Side-chain preferences of a minibinder against ribosomal RNA large subunit methyltransferase H

The starting design was a 64-residue minibinder that laid two helices against ribosomal RNA large subunit methyltransferase H from Streptococcus pneumoniae serotype 4. All structures and binding effects described here were computed, and none was tested experimentally.

Target sequence: MKIKVVTVGKLKEKYLKDGIAEYSKRISRFAKFEMIELSDEKTPDKASESENQKILEIEGQRILSKIADRDFVIVLAIEGKTFFSEEFSKQLEETSIKGFSTLTFIIGGSLGLSSSVKNRANLSVSFGRLTLPHQLMRLVLVEQIYRAFTIQQGFPYHK

Starting binder: MSPRAVWEKKYAELEAVGDEIMAVANGPGGAESPREFDRLLAQFSDLFAEMQEAYRRYLEALAQ

Predicted complex (target, then binder):
Amino acid sequence: MKIKVVTVGKLKEKYLKDGIAEYSKRISRFAKFEMIELSDEKTPDKASESENQKILEIEGQRILSKIADRDFVIVLAIEGKTFFSEEFSKQLEETSIKGFSTLTFIIGGSLGLSSSVKNRANLSVSFGRLTLPHQLMRLVLVEQIYRAFTIQQGFPYHK
Amino acid sequence: MSPRAVWEKKYAELEAVGDEIMAVANGPGGAESPREFDRLLAQFSDLFAEMQEAYRRYLEALAQ
């Protein structure tokens, strides 16, 4: 199974990049893993609701261009279903058993996700009611993916 | 402490470390503290797992 993570906005912080790269390397022991960073749109400080919607659609089309028709798509959203690590591990395993060859995770930009991306999603996930910078959400996601594989394999990872 | 209080405390600790990570990562000398950054990431990962466990126990307590 291949895992693909599509994010909007470039990660600038070297140590966050290094941390994510370490988890990506660990995940690669269990699955093919790819990170795709997409450009964000500049958001004016006092953008109208209409301007924000245009930005969301532009970012949304970029996201959709990286999703294949047969991908199982998971969006990370605060309003998504809360998954604990055991449930998340089970969800990933079930998706593979159902014959999906690619599992694609989406993390939106500062404005969130367009309705077109949300409508494409097969599942919306939250890792709790956290308000974190989206840079940290990338770290959270890759750590949780790695943890899910360690649960499936029975590896000690968390004490 | 009540399960809710435990969860809220872990959530606050996690947010504080998250703020600290962002301060180090975005500071003028971000590359100057590589070991502190690695330590903060490890702490954040452990606190996140602890916060999720505390939240689960809080939800279990509500179901009783």
């Amino acid at each position: 199974m291949k895992i693909k993570v599509v994010t909007v906005g470039k990660l600038k912080e070297k140590y966050l990049k290094d941390g994510i790269a370490e988890y990506s390397k660990r995940i690669s022991r269990f699955a093919k893993f790819e990170m795709i960073e997409l450009s964000d749109e500049k958001t004016p400080d006092k953008a109208s609701e209409s301007e924000n919607q245009k930005i969301l659609e532009i970012e949304g089309q970029r996201i959709l261009s990286k999703i294949a028709d047969r991908d199982f798509v998971i969006v990370l959203a605060i309003e998504g279903k809360t998954f604990f690590s055991e449930e998340f591990s089970k969800q990933l395993e079930e998706t593979s058993i159902k014959g999906f060859s690619t599992l694609t995770f989406i993390i939106g930009g500062s404005l969130g996700l367009s309705s077109s991306v949300k409508n494409r999603a097969n599942l919306s996930v939250s890792f709790g009611r956290l308000t974190l910078p989206h840079q940290l959400m990338r770290l959270v996601l890759v750590e949780q993916i790695y943890r899910a594989f360690t649960i499936q394999q029975g590896f000690p990872y968390h004490k | 402490m009540s399960p809710r209080a435990v969860w809220e405390k872990k959530y606050a600790e996690l947010e504080a470390v998250g703020d600290e990570i962002m301060a180090v990562a975005n500071g003028p000398g971000g590359a100057e503290s590589p070991r502190e950054f690695d330590r903060l990431l490890a702490q954040f990962s452990d606190l996140f797992a602890e916060m999720q466990e505390a939240y689960r126990r809080y939800l279990e307590a509500l179901a009783q």

The binder's second helix supplied most of the interface, running from target Y15 and L16, across the hydrophobic helical surface at L136, L139 and V140, to F84. Its first helix touched target L130 at one end and E13 near the other. Each mutant was compared with the parent sequence, meaning the best design up to that point.

Y11W+M22Y had lower predicted affinity than the starting design. Binder Y11 had rested against target L130, and binder M22 against target L16 and L136. Both mutations added bulk to the first helix, but the mutant could not be placed reliably on the target, so the contacts offered no explanation.

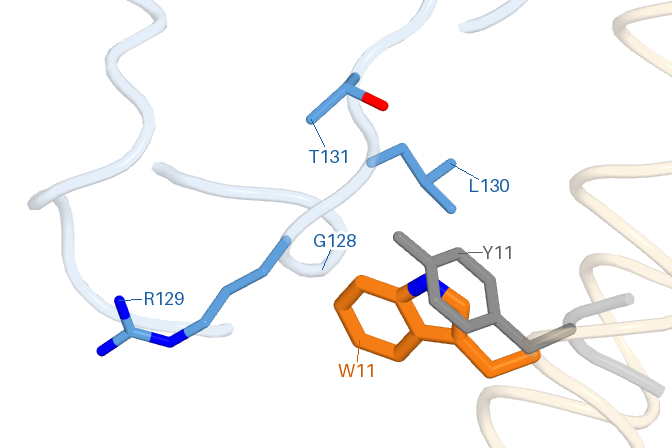
Y11W beside target G128, R129, L130 and T131, with the old side chain in gray, the new one in orange and target residues in blue. These views use one predicted model apiece and draw its polar contacts as dashes; some don't hold up in repeat predictions, and the text doesn't count them.

With G18Q+A31L, predicted affinity was also lower. In the binder, G18 on the first helix had grazed target L136, and the backbone of A31 on the second had hydrogen-bonded to target Y15. Small residues may allow a close approach here, but the mutant's pose was uncertain and neither mutation was tried alone.

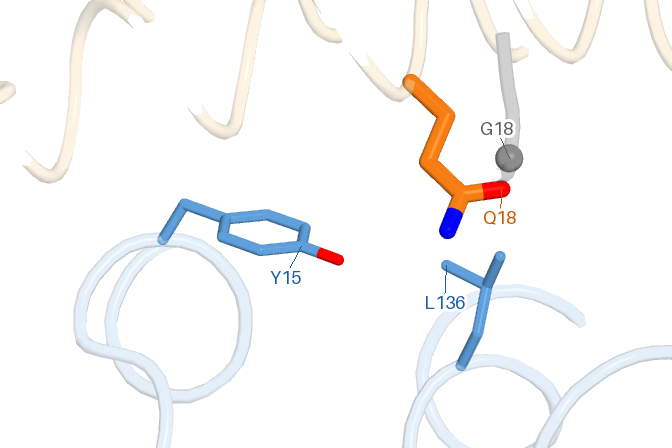
G18Q shown with target Y15 and L136.

L41W gave a much higher predicted affinity. Leucine at this second-helix position had contacted target L139, whereas tryptophan also reached target Y23, V140 and E143 and formed a hydrogen bond with Y23. The indole probably suited the site because it combines a broad nonpolar face with a hydrogen-bond donor. Binder Y11 also gained contact with target R129, and this mutant became the parent sequence.

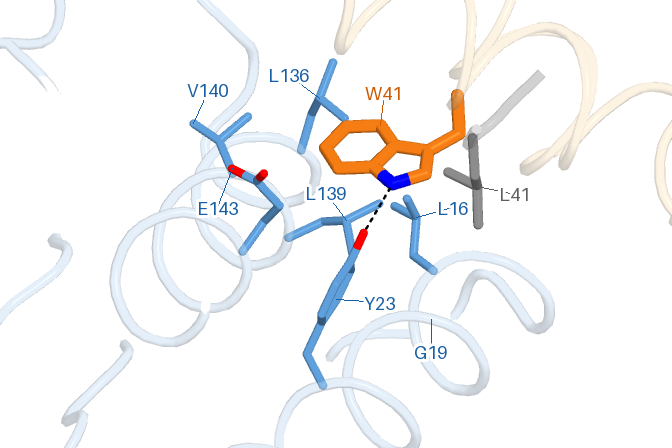
L41W among target Y23, L139, V140 and E143.

Adding P34K+A49D moved predicted affinity higher again. Near the start of the binder's second helix, K34 kept proline's contact with target Y15 and added a backbone hydrogen bond to it. Farther along, where alanine had lacked a consistent partner, binder D49 formed a salt bridge with target R147. Either interaction could have contributed, and both mutations were carried forward.

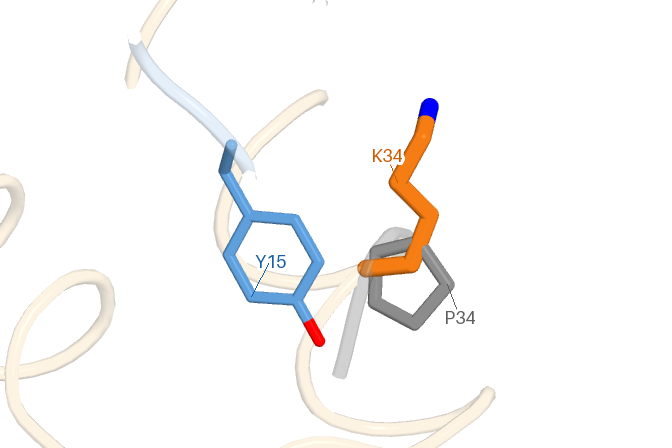
P34K next to target Y15.

The reversion W41L left predicted affinity lower than that of the new parent sequence. Leucine retained target L139 but gave up Y23, V140 and E143. Binder Y11, L14 and F48 lost contacts too, suggesting that the tryptophan helped seat both helices.

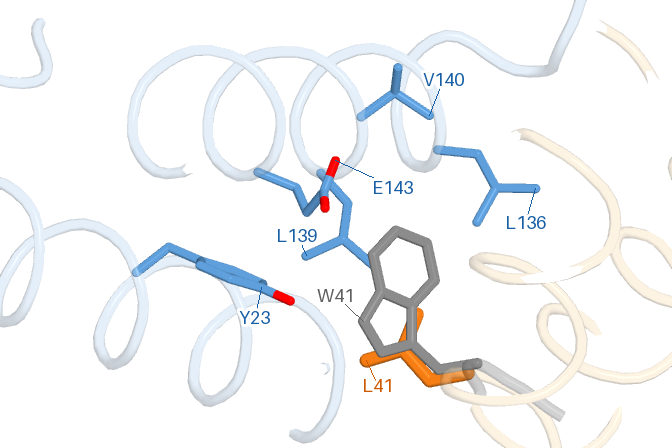
W41L with target Y23, L136, L139, V140 and E143.

For G29Y+W41A, predicted affinity was far lower. The new tyrosine in the binder's loop lay against target K14 and Y15, but alanine kept none of the tryptophan's contacts. Emptying the site beside target Y23 was the likelier cause, given the W41L result, although the tyrosine's own effect was not isolated.

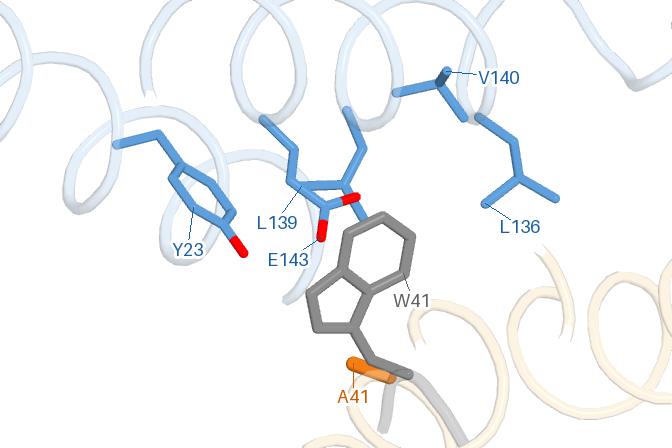
W41A shown against target Y23, L139, V140 and E143.

F48I resulted in lower predicted affinity. From the binder's second helix, phenylalanine had spanned target F127, L130, V140 and Q144, while isoleucine touched only V140. The shorter, branched side chain apparently could not replace the ring's reach, despite being hydrophobic as well.

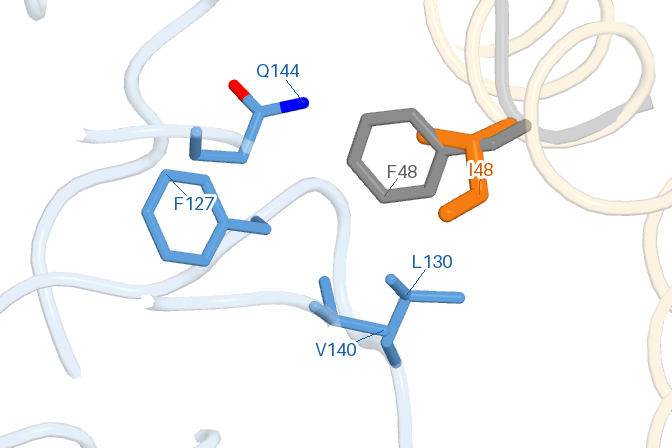
F48I among target F127, L130, V140 and Q144.

The pair W41L+M51Y had much lower predicted affinity. Leucine again contacted only target L139. Binder Y51, replacing a loosely engaged methionine, met target L130 and hydrogen-bonded to the backbone of target R129, while binder Y11 lost its own bond to that backbone. The drop exceeded that of W41L alone, so the new tyrosine may have competed with an existing interaction.

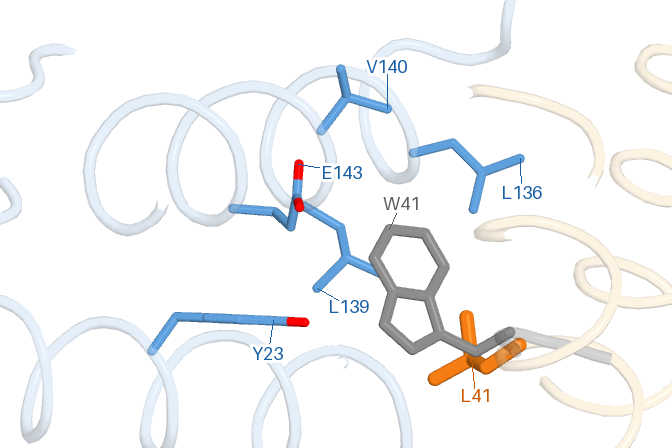
W41L near target Y23, L139, V140 and E143.

With G18D+I21W, predicted affinity was far lower. Both first-helix positions had lightly touched target L136, and binder I21 had also brushed target L16. A charge and a bulky ring might be hard to accommodate beside these leucines, but no dependable pose emerged to support that reading.

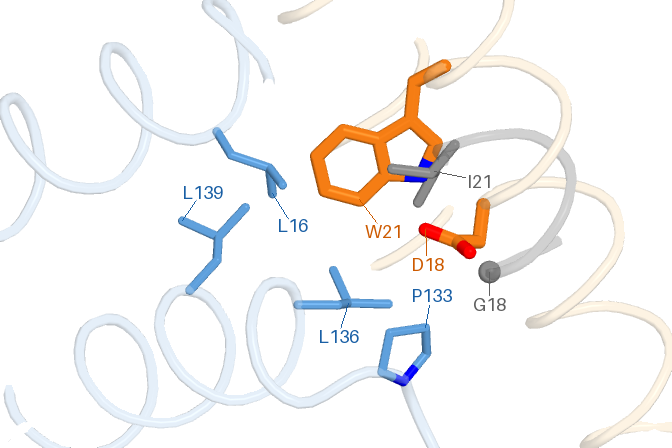
G18D+I21W with target L16, P133, L136 and L139.

G30F left predicted affinity essentially unchanged. The loop glycine's backbone hydrogen bond to target Y15 disappeared, and phenylalanine only skimmed that residue. Binder A25, however, gained backbone hydrogen bonds with target K14 and Y15, which may have offset the loss. The parent sequence kept its glycine.

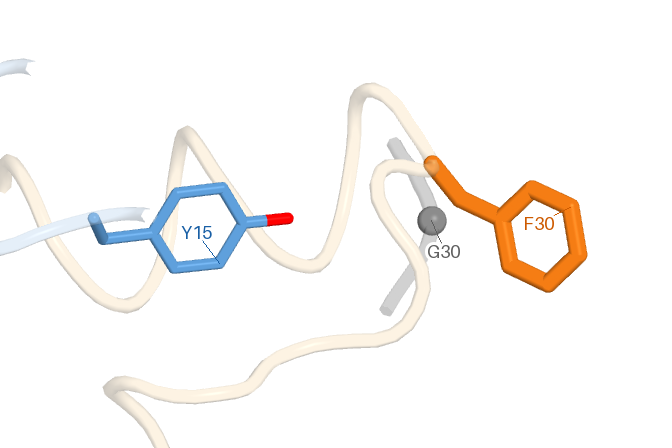
G30F beside target Y15.

Y11R produced higher predicted affinity and joined the parent sequence. Arginine preserved the hydrogen bond to the backbone of target R129 and the contact with target L130, but dropped tyrosine's bonds to target T131. Binder E15, a helical turn away, now touched that threonine and bonded to its backbone. The benefit may therefore have come from how the two binder residues shared this target loop.

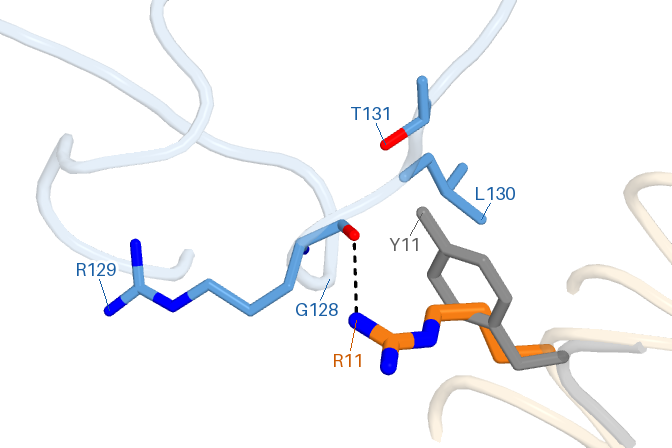
Y11R alongside target G128, R129, L130 and T131.

Predicted affinity for F44V+Q52L was much lower. On the binder's second helix, F44 had covered target L132 and V140, and valine scarcely reached V140. Binder L52 stayed against target F84, but its side chain could not reproduce glutamine's hydrogen bonds to the backbone of target F83 and F127. Nonpolar coverage and polar anchoring were lost together, so their costs could not be separated.

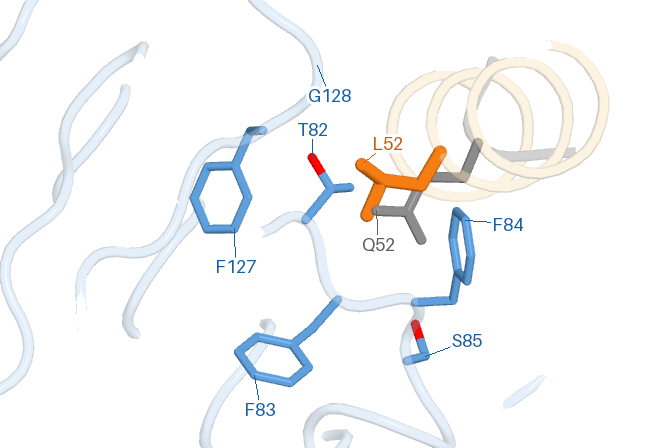
Q52L with target F83, F84, S85 and F127.

A25I made predicted affinity far lower. Alanine, near the end of the first helix, had touched target E13, and isoleucine extended to target Y15 and L16 as well. Meanwhile, binder M22 lost contact with target E13, L16 and Q135. The extra bulk seemed to gain its contacts by displacing a useful neighbor.

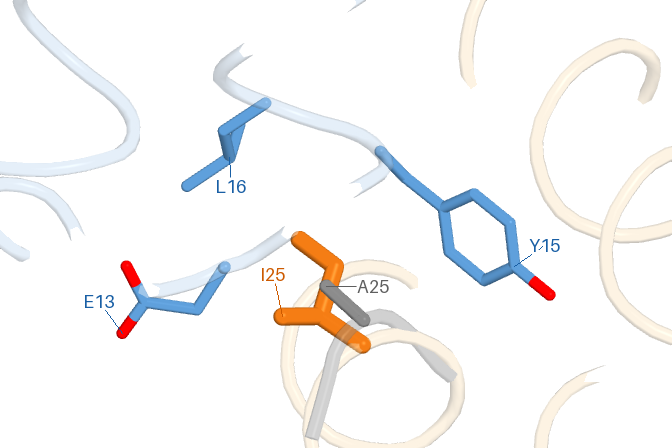
A25I near target E13, Y15 and L16.

After L14V, predicted affinity was about the same, and the mutation was not retained. Valine maintained the first helix's contact with target L130, suggesting that a smaller aliphatic group was enough. Binder Q52 and Y55 lost some interactions without an evident net cost.

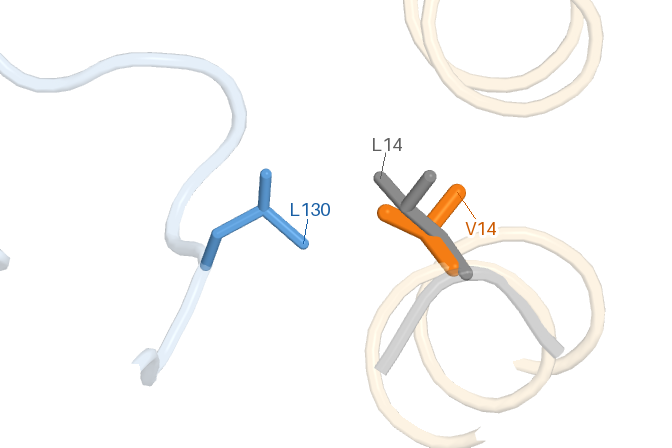
L14V next to target L130.

G29M+W41H was comparable to the parent sequence in predicted affinity and was not carried forward. Histidine touched target L139 and hydrogen-bonded to target E143, while the loop methionine lay against target K14 and Y15. Unlike leucine or alanine, histidine preserved an aromatic ring capable of hydrogen bonding. It may have substituted for tryptophan, or the methionine may have made up a deficit.

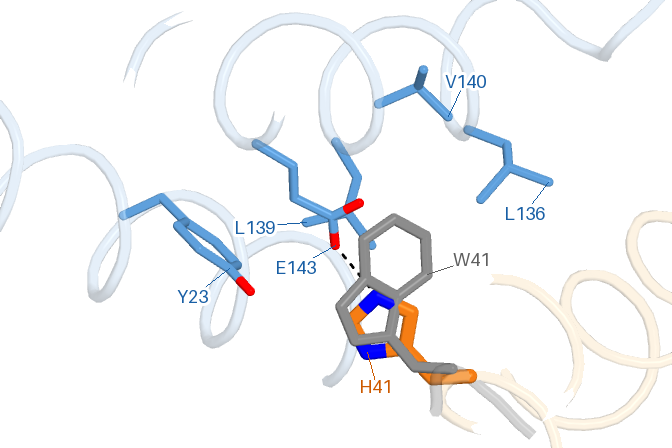
W41H among target Y23, L139, V140 and E143.

F37W made little difference to predicted affinity. The larger ring on the second helix kept phenylalanine's contacts with target Y15 and L16 and added target L139. Phenylalanine apparently covered the useful surface already, and it stayed in place.

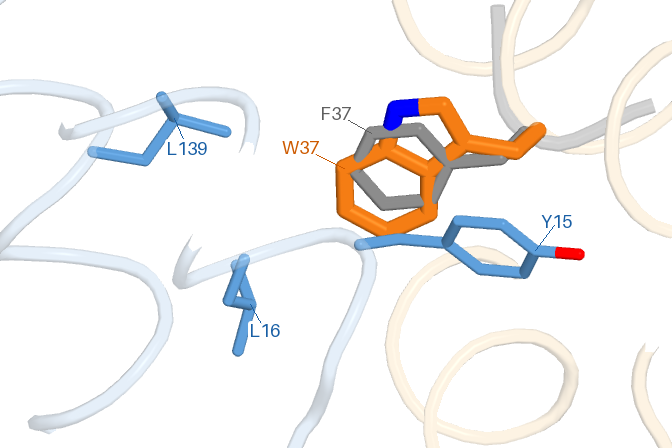
F37W with target Y15, L16 and L139.

The best design overall was Y11R+P34K+L41W+A49D, with a confidently modeled interface and much higher predicted affinity than the starting design.

Best binder: MSPRAVWEKKRAELEAVGDEIMAVANGPGGAESKREFDRLWAQFSDLFDEMQEAYRRYLEALAQ

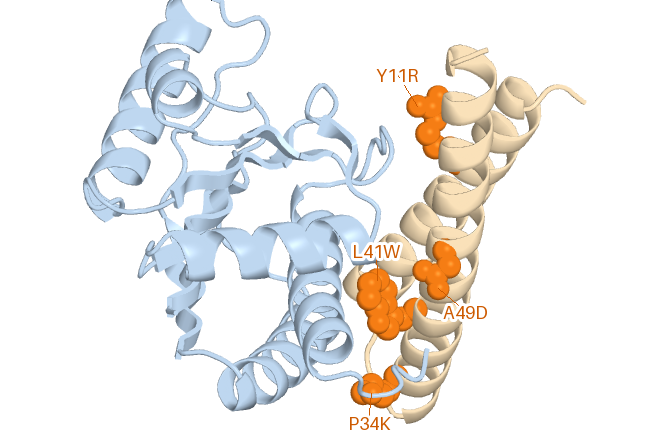
The whole final complex, with the target in pale blue, the binder in pale orange and the side chains that differ from the start as orange spheres.

Taken together, the predictions favored an aromatic face along the binder's second helix. Position 41 did best with a hydrogen-bonding ring, most clearly tryptophan beside target Y23, and position 48 with phenylalanine reaching toward target F127 and L130. Position 37 accepted either phenylalanine or tryptophan. Paired mutations gave less direct support to binder F44 over target L132 and V140, binder Q52 against the target backbone, binder K34 beside target Y15 and binder D49 opposite target R147.

On the first helix, the predictions favored arginine at 11 against the target's R129 loop, leucine or valine at 14, and a small residue at 25. They disfavored aliphatic replacements for binder W41 and F48, and the combinations that added bulk or charge at binder positions 18, 21 and 22. Larger residues in the connecting loop brought no demonstrated advantage.